The target is a bacterial protein of the DsrE family, or possibly one domain of it. Its site spans strands and the helices and loops around them, mixing a hydrophobic patch with histidines and acidic side chains.

Target sequence: MNKKCLHILWVNDNPVTAENMVFMYATNSLLKGWWEEVHLILWGATVKLICEDVKLQGLLKKFHDAGGHVSACRKCAENLGVFEQIEKLEGVDEVFYIGEAFTKILKDDEKLITI

Starting antibody Fv, heavy and light variable domains: VH: QVQLVQSGAEVKKPGASVKVSCKASGYGFTSHSINWMRQAPGQGLEWMGWIKPVNGKTTYADKFQGRVTFTLDTSISTAYMELSRLRSDDTAVYYCARLKPLLLGRFLLYWGQGTLVTVSS VL: DVVMTQSPLSLPVTLGQPASISCRSSQSPVKNRFFNNIHWYLQKPGQSPQLLIYLISNRYSGVPDRFSGSGSGTDFTLKISRVEAEDVGVYYCMQAFGEPFTFGQGTKLEIK

Folding the sequences together gives this model.
């Protein structure tokens, strides 16, 4: 079990929760050294939310500047019509078909929270 | 476009120190670790360690512990590697590189051009 | 530390012929999310290393399809289907599944 890395599966598209939990914890975890790595995984509605909400885009950039890693579900981006937008969004590292990689994270018992 | 530009070649005597700079551009400097490698003439690559710009945390390979120091100047997006008590077998090309993280992967994608350090009496 | 062992260390090849380089790790990277983090680099004469293959078998952008990577467990292979003059240099395998990151000794490819 990797106790140095946290994965956050971010599916809840409530922007208040995003600001006050997801980005607050993820960014502070890196700045304070609570986790050596934090990986934010955008799956579902959050792929579209991040393309539309300028405040959350700013928080994403701060998370990424702190050393956070951001990946997004490509299939979701395609289905929601935002693939070209999310692919070019500052702070997003990967946009790909993420199911196999996520399955590996689960099977390896990586630290994962879902919000 | 990510670029890492290193300082120029240096000639040093045994016992001296050398400080190599690595200036980054094209990305948020604090977002990724800077790794240092070296390559003695005719020899392979050797990882020396890394520094995380966000908090200055360092990891040094055991071989260099106590002789190498990694530092930063975030105001000019520059990382430094200083190697002290130089010996002739420290003659090498020194490289900085930025790690490219993926969800399940990490690799050294963006390399500086290298800095030749020659240690001779 | 994980030791990466390359074979051969010297590889003279006739233009247009295939080439194969093997790399063996001293430890299996099982139970690690970086388990497949074996990468191949080419260092052309006078240049910095450049990435060819990442995660065992993925060609990096712009790398010709005559390069391929394969392997599992502790055994990994880089193949060049038809060697061209621009392929001259030293090939390194690298593991990033554990710290310290380690490189193989290098395989010097030369045109014969």
């Amino acid at each position: 079990m990797n106790k140095k890395c946290l994965h956050i599966l971010w599916v809840n598209d409530n922007p208040v929760t995003a600001e006050n939990m997801v980005f607050m914890y993820a960014t502070n975890s890196l700045l304070k050294g609570w986790w050596e790595e934090v990986h934010l995984i955008l799956w579902g509605a959050t792929v579209k939310l991040i393309c539309e909400d300028v405040k959350l885009q700013g928080l994403l950039k701060k998370f990424h500047d702190a050393g956070g890693h951001v990946s997004a579900c490509r299939k979701c981006a395609e289905n929601l019509g935002v693939f070209e937008q999310i692919e070019k969004l500052e702070g997003v590292d990967e946009v790909f078909y993420i199911g196999e990689a996520f399955t590996k994270i689960l099977k390896d018992d990586e630290k994962l929270i879902t919000i | 476009q990510v670029q890492l530009v290193q300082s120029g070649a240096e000639v040093k005597k045994p016992g001296a120190s050398v400080k190599v700079s690595c200036k980054a551009s094209g990305y948020g400097f604090t977002s990724h670790s800077i790794n240092w490698m070296r390559q003695a003439p005719g020899q392979g690559l050797e990882w020396m360690g890394w520094i995380k710009p966000v908090n200055g945390k360092t990891t040094y390979a055991d071989k260099f512990q106590g002789r190498v120091t990694f530092t930063l100047d975030t105001s000019i997006s520059t990382a430094y590697m200083e190697l002290s008590r130089l010996r002739s077998d420290d003659t090498a090309v020194y490289y900085c590189a930025r790690l490219k993280p993926l969800l399940l992967g990490r690799f050294l994608l963006y390399w500086g051009q290298g800095t030749l350090v020659t240690v001779s009496s | 530390d994980v030791v990466m062992t390359q074979s051969p260390l010297s590889l003279p090849v006739t233009l247009g012929q295939p080439a194969s380089i093997s790399c063996r790790s001293s430890q299996s990277p099982v139970k690690n999310r970086f388990f497949n983090n074996i990468h191949w680099y080419l260092q052309k004469p006078g240049q910095s290393p450049q990435l060819l293959i990442y995660l065992i078998s993925n060609r990096y952008s712009g790398v010709p399809d005559r390069f391929s990577g394969s392997g599992s467990g502790t055994d990994f292979t880089l193949k060049i289907s038809r060697v061209e003059a621009e392929d001259v240099g030293v090939y390194y395998c690298m593991q990033a599944f554990g710290e310290p990151f380690t490189f193989g000794q290098g395989t010097k490819l030369e045109i014969k």

Numbering is sequential along each chain. At the start, heavy Leu103 in CDR-H3 lay against target His39, Ile41, Phe96, Ile98 and Ile105. CDR-H1 met target Asp65, CDR-H2 met target Glu36, and CDR-L1 reached target Glu37, Lys104 and Glu110. All structures and outcomes here were computed, so experiments might show something different.

## Trial 1: heavy p.Leu102Asn

Of the starting design and the heavy p.Leu102Asn variant, the better predicted binder was the starting design, by far. Heavy Leu102 in CDR-H3 had rested against target Glu94, whereas the asparagine variant could not be placed reliably on the target. A polar amide may have been a poor substitute for that packing, but there were no new contacts to judge by.

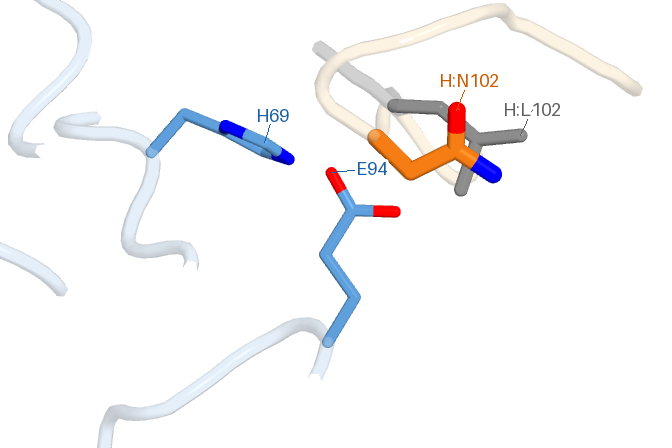
Heavy p.Leu102Asn near target His69 and Glu94, with the old side chain gray, the new one orange and target residues blue. These views use one predicted model apiece and draw its polar contacts as dashes; some don't hold up in repeat predictions, and the text doesn't count them.

## Trial 2: heavy p.Pro101Leu

The heavy p.Pro101Leu variant was predicted to bind far more avidly than the starting design, and became the best design so far. The CDR-H3 proline had touched target His69 and made a backbone hydrogen bond to it. Leucine lay against target Glu37 and His39 instead, while heavy Trp50 gained contact with target Glu36 and heavy Val54 with target Leu31. A longer side chain on a freer backbone probably let the loops settle more closely.

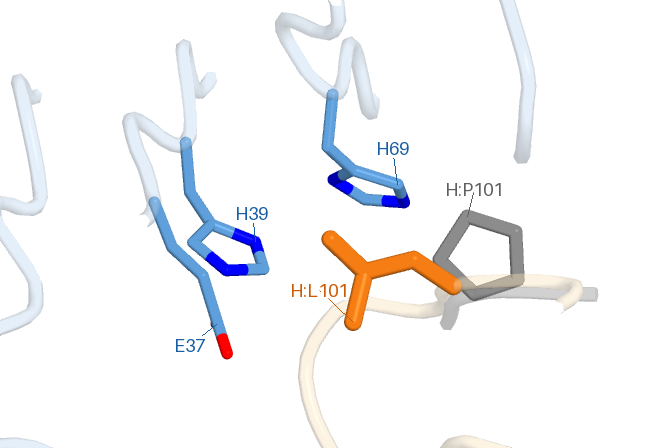
Heavy p.Pro101Leu with target Glu37, His39 and His69.

## Trial 3: heavy p.Ser31Tyr

Heavy p.Ser31Tyr was expected to lose a great deal of affinity and was dropped. The CDR-H1 serine had touched target His64 and Asp65, with a backbone-to-backbone hydrogen bond to the latter. Tyrosine kept only the packing on Asp65. Heavy Lys100 gained a salt bridge to target Asp93, but heavy Trp50, heavy Leu104 and light Arg33 each lost packing, suggesting that the bulky ring shifted the wider interface.

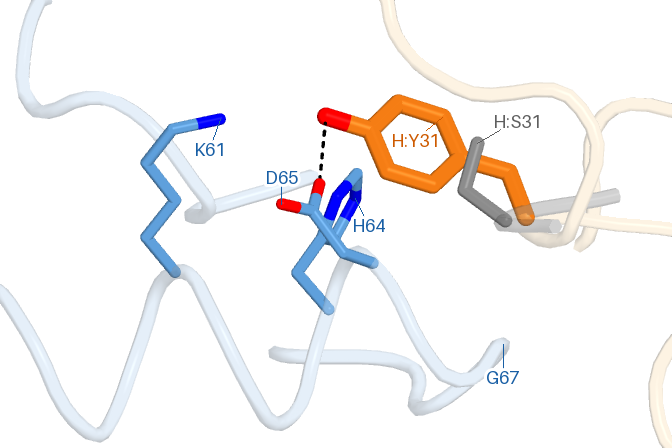
Heavy p.Ser31Tyr with target Lys61, His64, Asp65 and Gly67.

## Trial 4: heavy p.Ser31Lys

Between heavy p.Ser31Lys and the best design so far, the prediction favored the existing design, which stayed. Lysine still touched target His64 and Asp65 and added a salt bridge to Asp65, but the backbone hydrogen bond disappeared. Complementary charge apparently could not make up for that close main-chain fit.

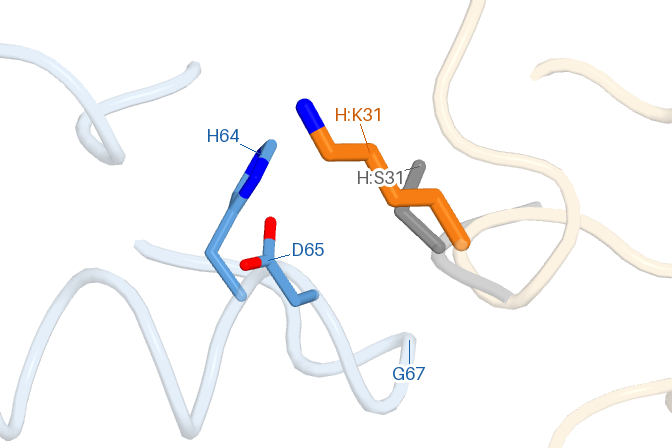
Heavy p.Ser31Lys with target His64, Asp65 and Gly67.

## Trial 5: heavy p.His32Asn and p.Leu104Ile

The variant with heavy p.His32Asn and p.Leu104Ile was predicted to bind far less avidly than the best design so far and was set aside. In CDR-H1, heavy position 32 went from grazing target His64 to grazing target His69. In CDR-H3, leucine had touched target Ala101 and Lys104, but isoleucine reached only Ala101.

Elsewhere, heavy Lys52 lost its hydrogen bond to target Glu36, heavy Ser31 and Trp50 lost packing, and heavy Lys57 approached the like charge of target Lys4, although heavy Lys100 paired with target Asp93. Neither mutation could be blamed alone.

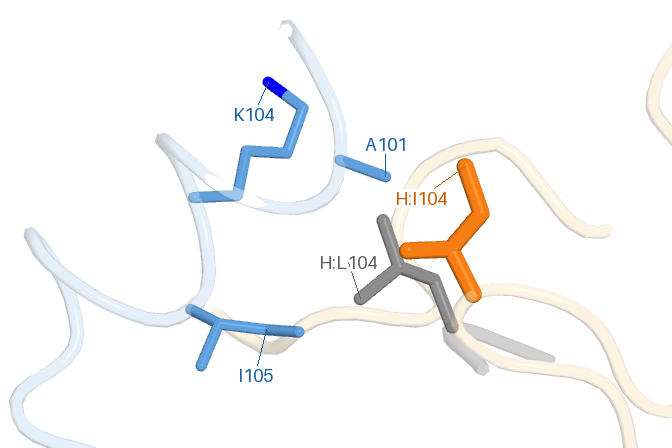
Heavy p.Leu104Ile with target Ala101, Lys104 and Ile105.

## Trial 6: heavy p.Leu102Ile and p.Leu104Lys

Together, heavy p.Leu102Ile and p.Leu104Lys brought a large predicted loss of affinity, and neither was kept. Heavy Leu102 had touched target Glu94, and heavy Leu104 target Ala101 and Lys104, but the variant gave no trustworthy bound structure. Placing a lysine near target Lys104 could have caused repulsion, and the branching of isoleucine could have disturbed CDR-H3. Both remained guesses.

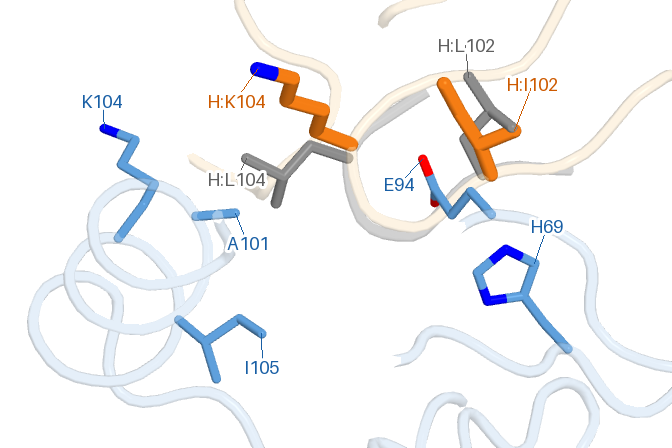
Heavy p.Leu102Ile and p.Leu104Lys with target His69, Glu94, Ala101, Lys104 and Ile105.

## Trial 7: light p.Arg33Ile

Of the best design so far and the light p.Arg33Ile variant, the better predicted binder was the variant, which was carried forward. The CDR-L1 arginine had formed salt bridges with target Glu37 and Glu110, hydrogen bonded to target His39, and touched target His7. Isoleucine simply packed against target Asp108 and Glu110. The contacts alone did not explain the gain. Possibly the arginine's interactions had not repaid the cost of stripping water from a charged, flexible side chain.

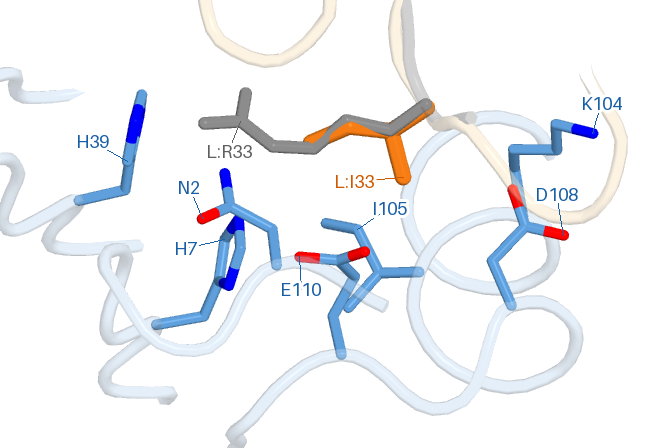
Light p.Arg33Ile with target residues including His7, His39, Asp108 and Glu110.

## Trial 8: heavy p.Gly28Thr and p.Lys57Ile

The variant with heavy p.Gly28Thr and p.Lys57Ile was modelled as binding more avidly than the best design so far, and both mutations were kept. In CDR-H1, glycine had made no lasting contact, whereas threonine leaned on target Asp65. In CDR-H2, lysine's packing and salt bridge with target Glu36 gave way to isoleucine against target Gly33. A glycine leaves backbone exposed for a nonpolar side chain to cover, but either mutation could have supplied the gain.

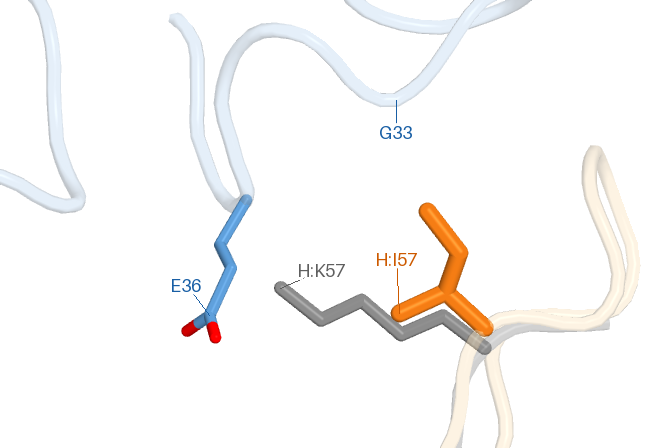
Heavy p.Lys57Ile with target Gly33 and Glu36.

## Trial 9: light p.Phe35Trp

Light p.Phe35Trp was expected to keep roughly the affinity of the best design so far and was not adopted. Both rings at this CDR-L1 position lay against target Lys104, and heavy Leu104 picked up contact with target Ile105. The extra aromatic surface seemed to add little.

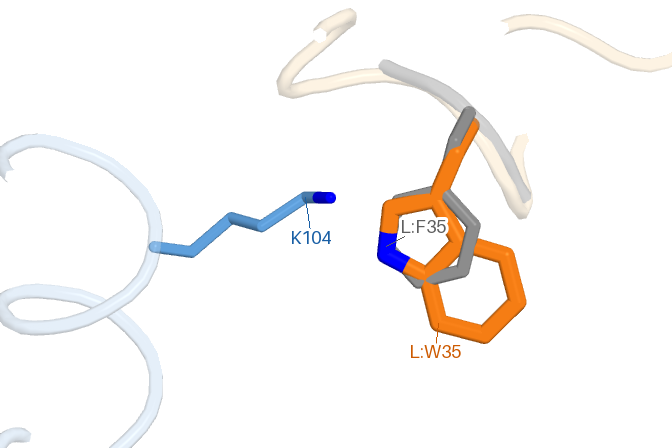
Light p.Phe35Trp with target Lys104.

## Trial 10: heavy p.Val54Leu and p.Leu104Val

Between the variant with heavy p.Val54Leu and p.Leu104Val and the best design so far, the existing design was much the better predicted binder and stayed. Leucine in CDR-H2 kept valine's contacts with target Leu31 and Ala66 and added target Leu30. Valine at heavy 104 held target Ala101 but lost target Lys104, and the backbone hydrogen bond to target His69 moved from heavy Leu103 to heavy Leu101. The shorter side chain may have unsettled CDR-H3, though crowding in CDR-H2 was also possible.

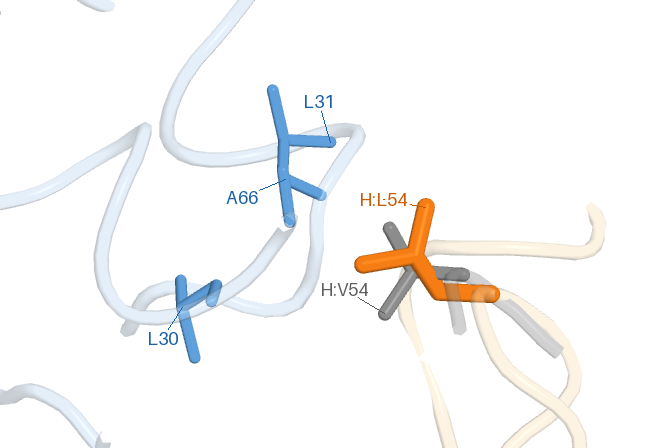
Heavy p.Val54Leu with target Leu30, Leu31 and Ala66.

## Trial 11: heavy p.Lys52Gln and light p.Lys31Arg

The variant with heavy p.Lys52Gln and light p.Lys31Arg was predicted to bind about as well as the best design so far, and was not taken forward. Glutamine in CDR-H2 preserved lysine's packing on target Glu36 and its hydrogen bond to that backbone. Arginine in CDR-L1 preserved contact with target Asp108 and a salt bridge to target Asp109, adding a hydrogen bond to the backbone of target Lys107. Light Glu99 paired with target Lys4, while heavy Leu103 lost its bond to target His69. The replacements seemed to do much the same jobs.

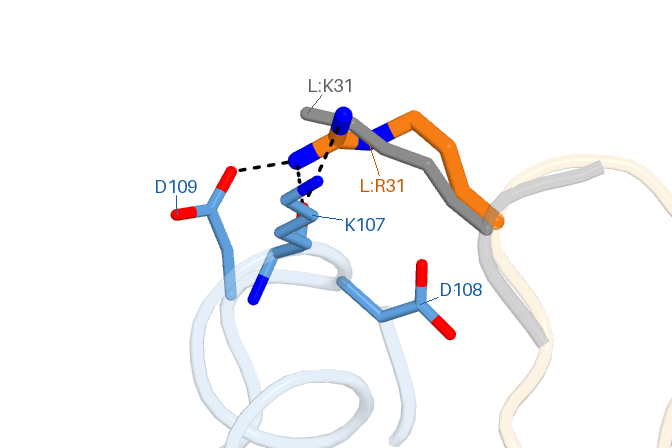
Light p.Lys31Arg with target Lys107, Asp108 and Asp109.

## Trial 12: heavy p.Lys52Arg

Heavy p.Lys52Arg left the computed affinity about unchanged, so lysine stayed. Arginine retained the packing and hydrogen bond at target Glu36 and added salt bridges to target Glu36 and Glu37, but heavy Trp50 lost its contact with Glu36. The new charge pairs may only have offset that loss.

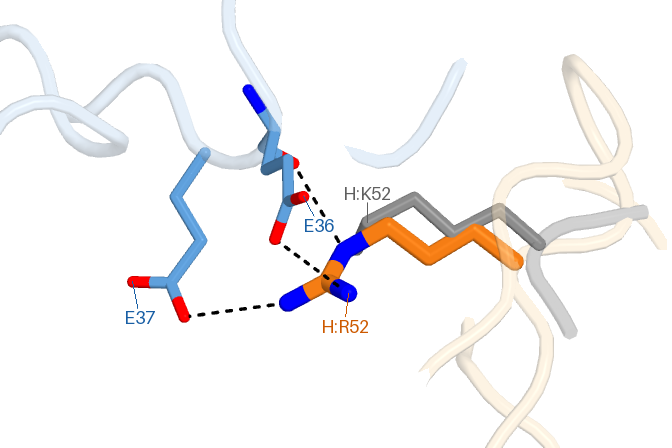
Heavy p.Lys52Arg with target Glu36 and Glu37.

## Trial 13: heavy p.Leu104Phe and p.Arg106Ala

Compared with the variant carrying heavy p.Leu104Phe and p.Arg106Ala, the best design so far was by far the better predicted binder and was retained. Phenylalanine touched target Ala101 and Ile105, where leucine had touched Ala101 and Lys104. Heavy Arg106, also in CDR-H3, had only brushed target Glu37, and alanine made no lasting contact. Heavy Leu103 lost target Ile41, so the ring may have displaced its neighbor, or the arginine may have supported the loop.

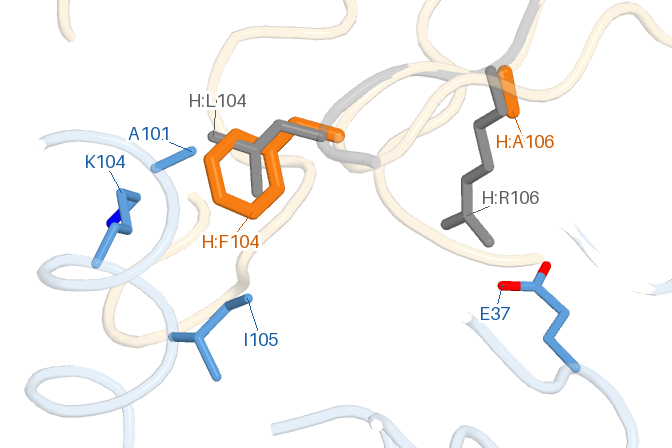
Heavy p.Leu104Phe and p.Arg106Ala with target Glu37, Ala101, Lys104 and Ile105.

## Trial 14: heavy p.Ser31Thr and p.Leu103Met

The variant with heavy p.Ser31Thr and p.Leu103Met was expected to bind less avidly than the best design so far and was dropped. Threonine preserved serine's packing and backbone hydrogen bond with target Asp65 and also touched target His64. Methionine kept most of leucine's contacts but lost target His39. A flexible, unbranched chain perhaps fitted the hydrophobic patch less snugly, although the two effects were not separated.

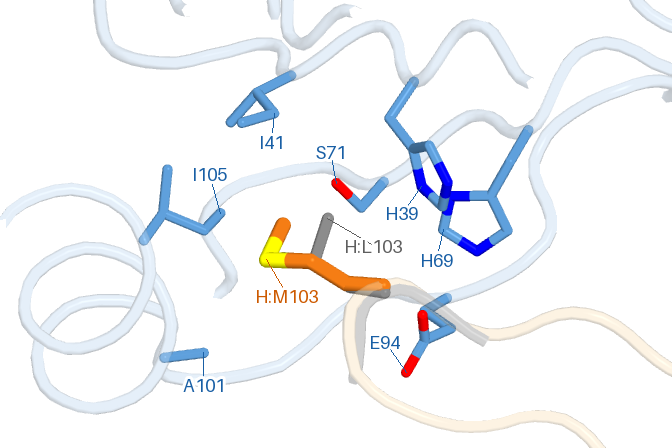
Heavy p.Leu103Met with target residues including His39, Ile41, His69, Glu94 and Ile105.

## Trial 15: heavy p.Ser31Asp and p.Lys52Met

Heavy p.Ser31Asp with p.Lys52Met was predicted to lose much affinity, and both were discarded. Aspartate touched target His64 and Asp65, but lost the backbone hydrogen bond and put negative charge beside Asp65. Methionine still touched target Glu36 but could not donate lysine's hydrogen bond. Heavy Trp50 also lost target Glu36, while heavy Leu104 gained target Ile105. Repulsion and the missing hydrogen bonds were all plausible causes.

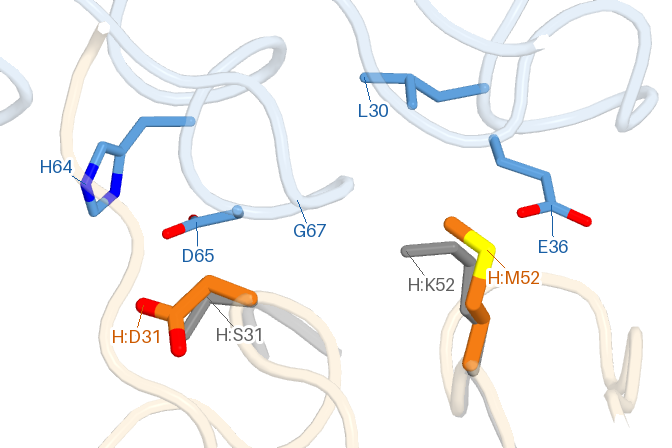
Heavy p.Ser31Asp and p.Lys52Met with target Leu30, Glu36, His64, Asp65 and Gly67.

## Trial 16: heavy p.Thr30Asn

Of the best design so far and the heavy p.Thr30Asn variant, neither was clearly the better predicted binder, so threonine stayed. This CDR-H1 threonine had hydrogen bonded to the backbone of target Asp65, whereas asparagine only skimmed target Asp65, Ala66 and Gly67. That particular bond apparently contributed little.

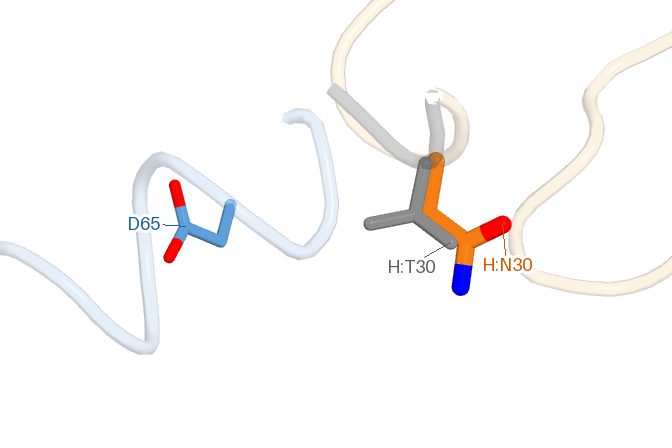
Heavy p.Thr30Asn with target Asp65.

## Trial 17: heavy p.Ile57Leu and light p.Phe35Ser

The variant with heavy p.Ile57Leu and light p.Phe35Ser was predicted to bind more avidly than the best design so far, and both mutations were kept. Leucine covered target Gly33 as isoleucine had, and heavy Asn55 now joined it there. Serine scarcely reached target Lys104, where phenylalanine had packed, and light Lys31 switched its salt bridge from target Asp109 to Glu110. Either loop may have settled into a better fit, so the credit could not be assigned.

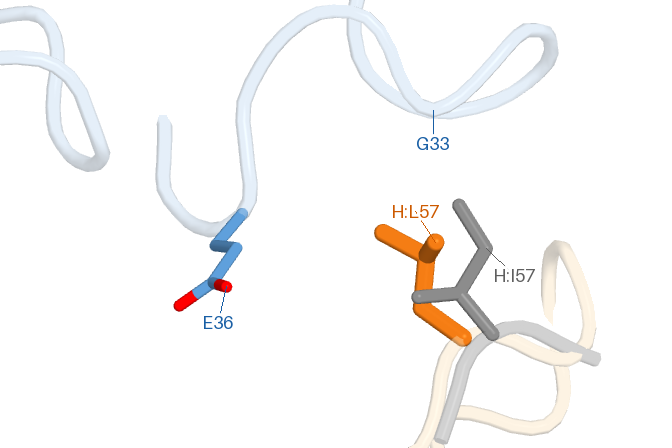
Heavy p.Ile57Leu with target Gly33 and Glu36.

## What the predictions favored

The best design overall came from trial 17 and was predicted to bind far better than the start. It carried heavy p.Gly28Thr, p.Lys57Leu and p.Pro101Leu, with light p.Arg33Ile and p.Phe35Ser.

Final sequence: VH: QVQLVQSGAEVKKPGASVKVSCKASGYTFTSHSINWMRQAPGQGLEWMGWIKPVNGLTTYADKFQGRVTFTLDTSISTAYMELSRLRSDDTAVYYCARLKLLLLGRFLLYWGQGTLVTVSS VL: DVVMTQSPLSLPVTLGQPASISCRSSQSPVKNIFSNNIHWYLQKPGQSPQLLIYLISNRYSGVPDRFSGSGSGTDFTLKISRVEAEDVGVYYCMQAFGEPFTFGQGTKLEIK

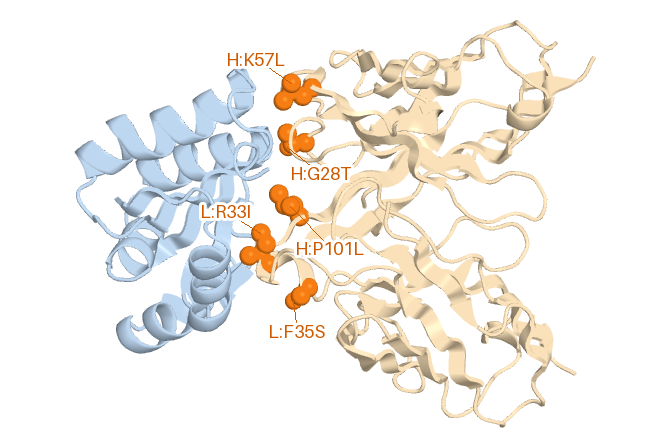
The whole final complex, with the target pale blue, the binder pale orange and side chains that differ from the start as orange spheres.

The predictions favored a run of leucines in CDR-H3 at the center of the interface. Heavy Leu101 covered target Glu37, His39 and His69, heavy Leu102 met target Glu94, and heavy Leu104 met target Ala101. Heavy Leu103 occupied the hydrophobic patch while its backbone bonded to target His69 and Glu94.

Around that core, they favored a small serine at heavy 31, bonded backbone to backbone with target Asp65. Lysine, glutamine and arginine all served at heavy 52 as hydrogen bond donors to the backbone of target Glu36. Aliphatic side chains replaced charged ones at light 33, near target Lys104, Ile105 and Glu110, and at heavy 57, over target Gly33, though the latter was never changed alone. Light 35 needed no aromatic ring.

The changes to avoid, by these predictions, were bulky or charged residues at heavy 31 and asparagine at heavy 102. Every variant that replaced heavy Leu103 or Leu104 also fell behind, although each carried a second mutation. Despite the site's many acidic residues, extra salt bridges were a poor guide to predicted affinity, and well-fitted aliphatic side chains were the better bet.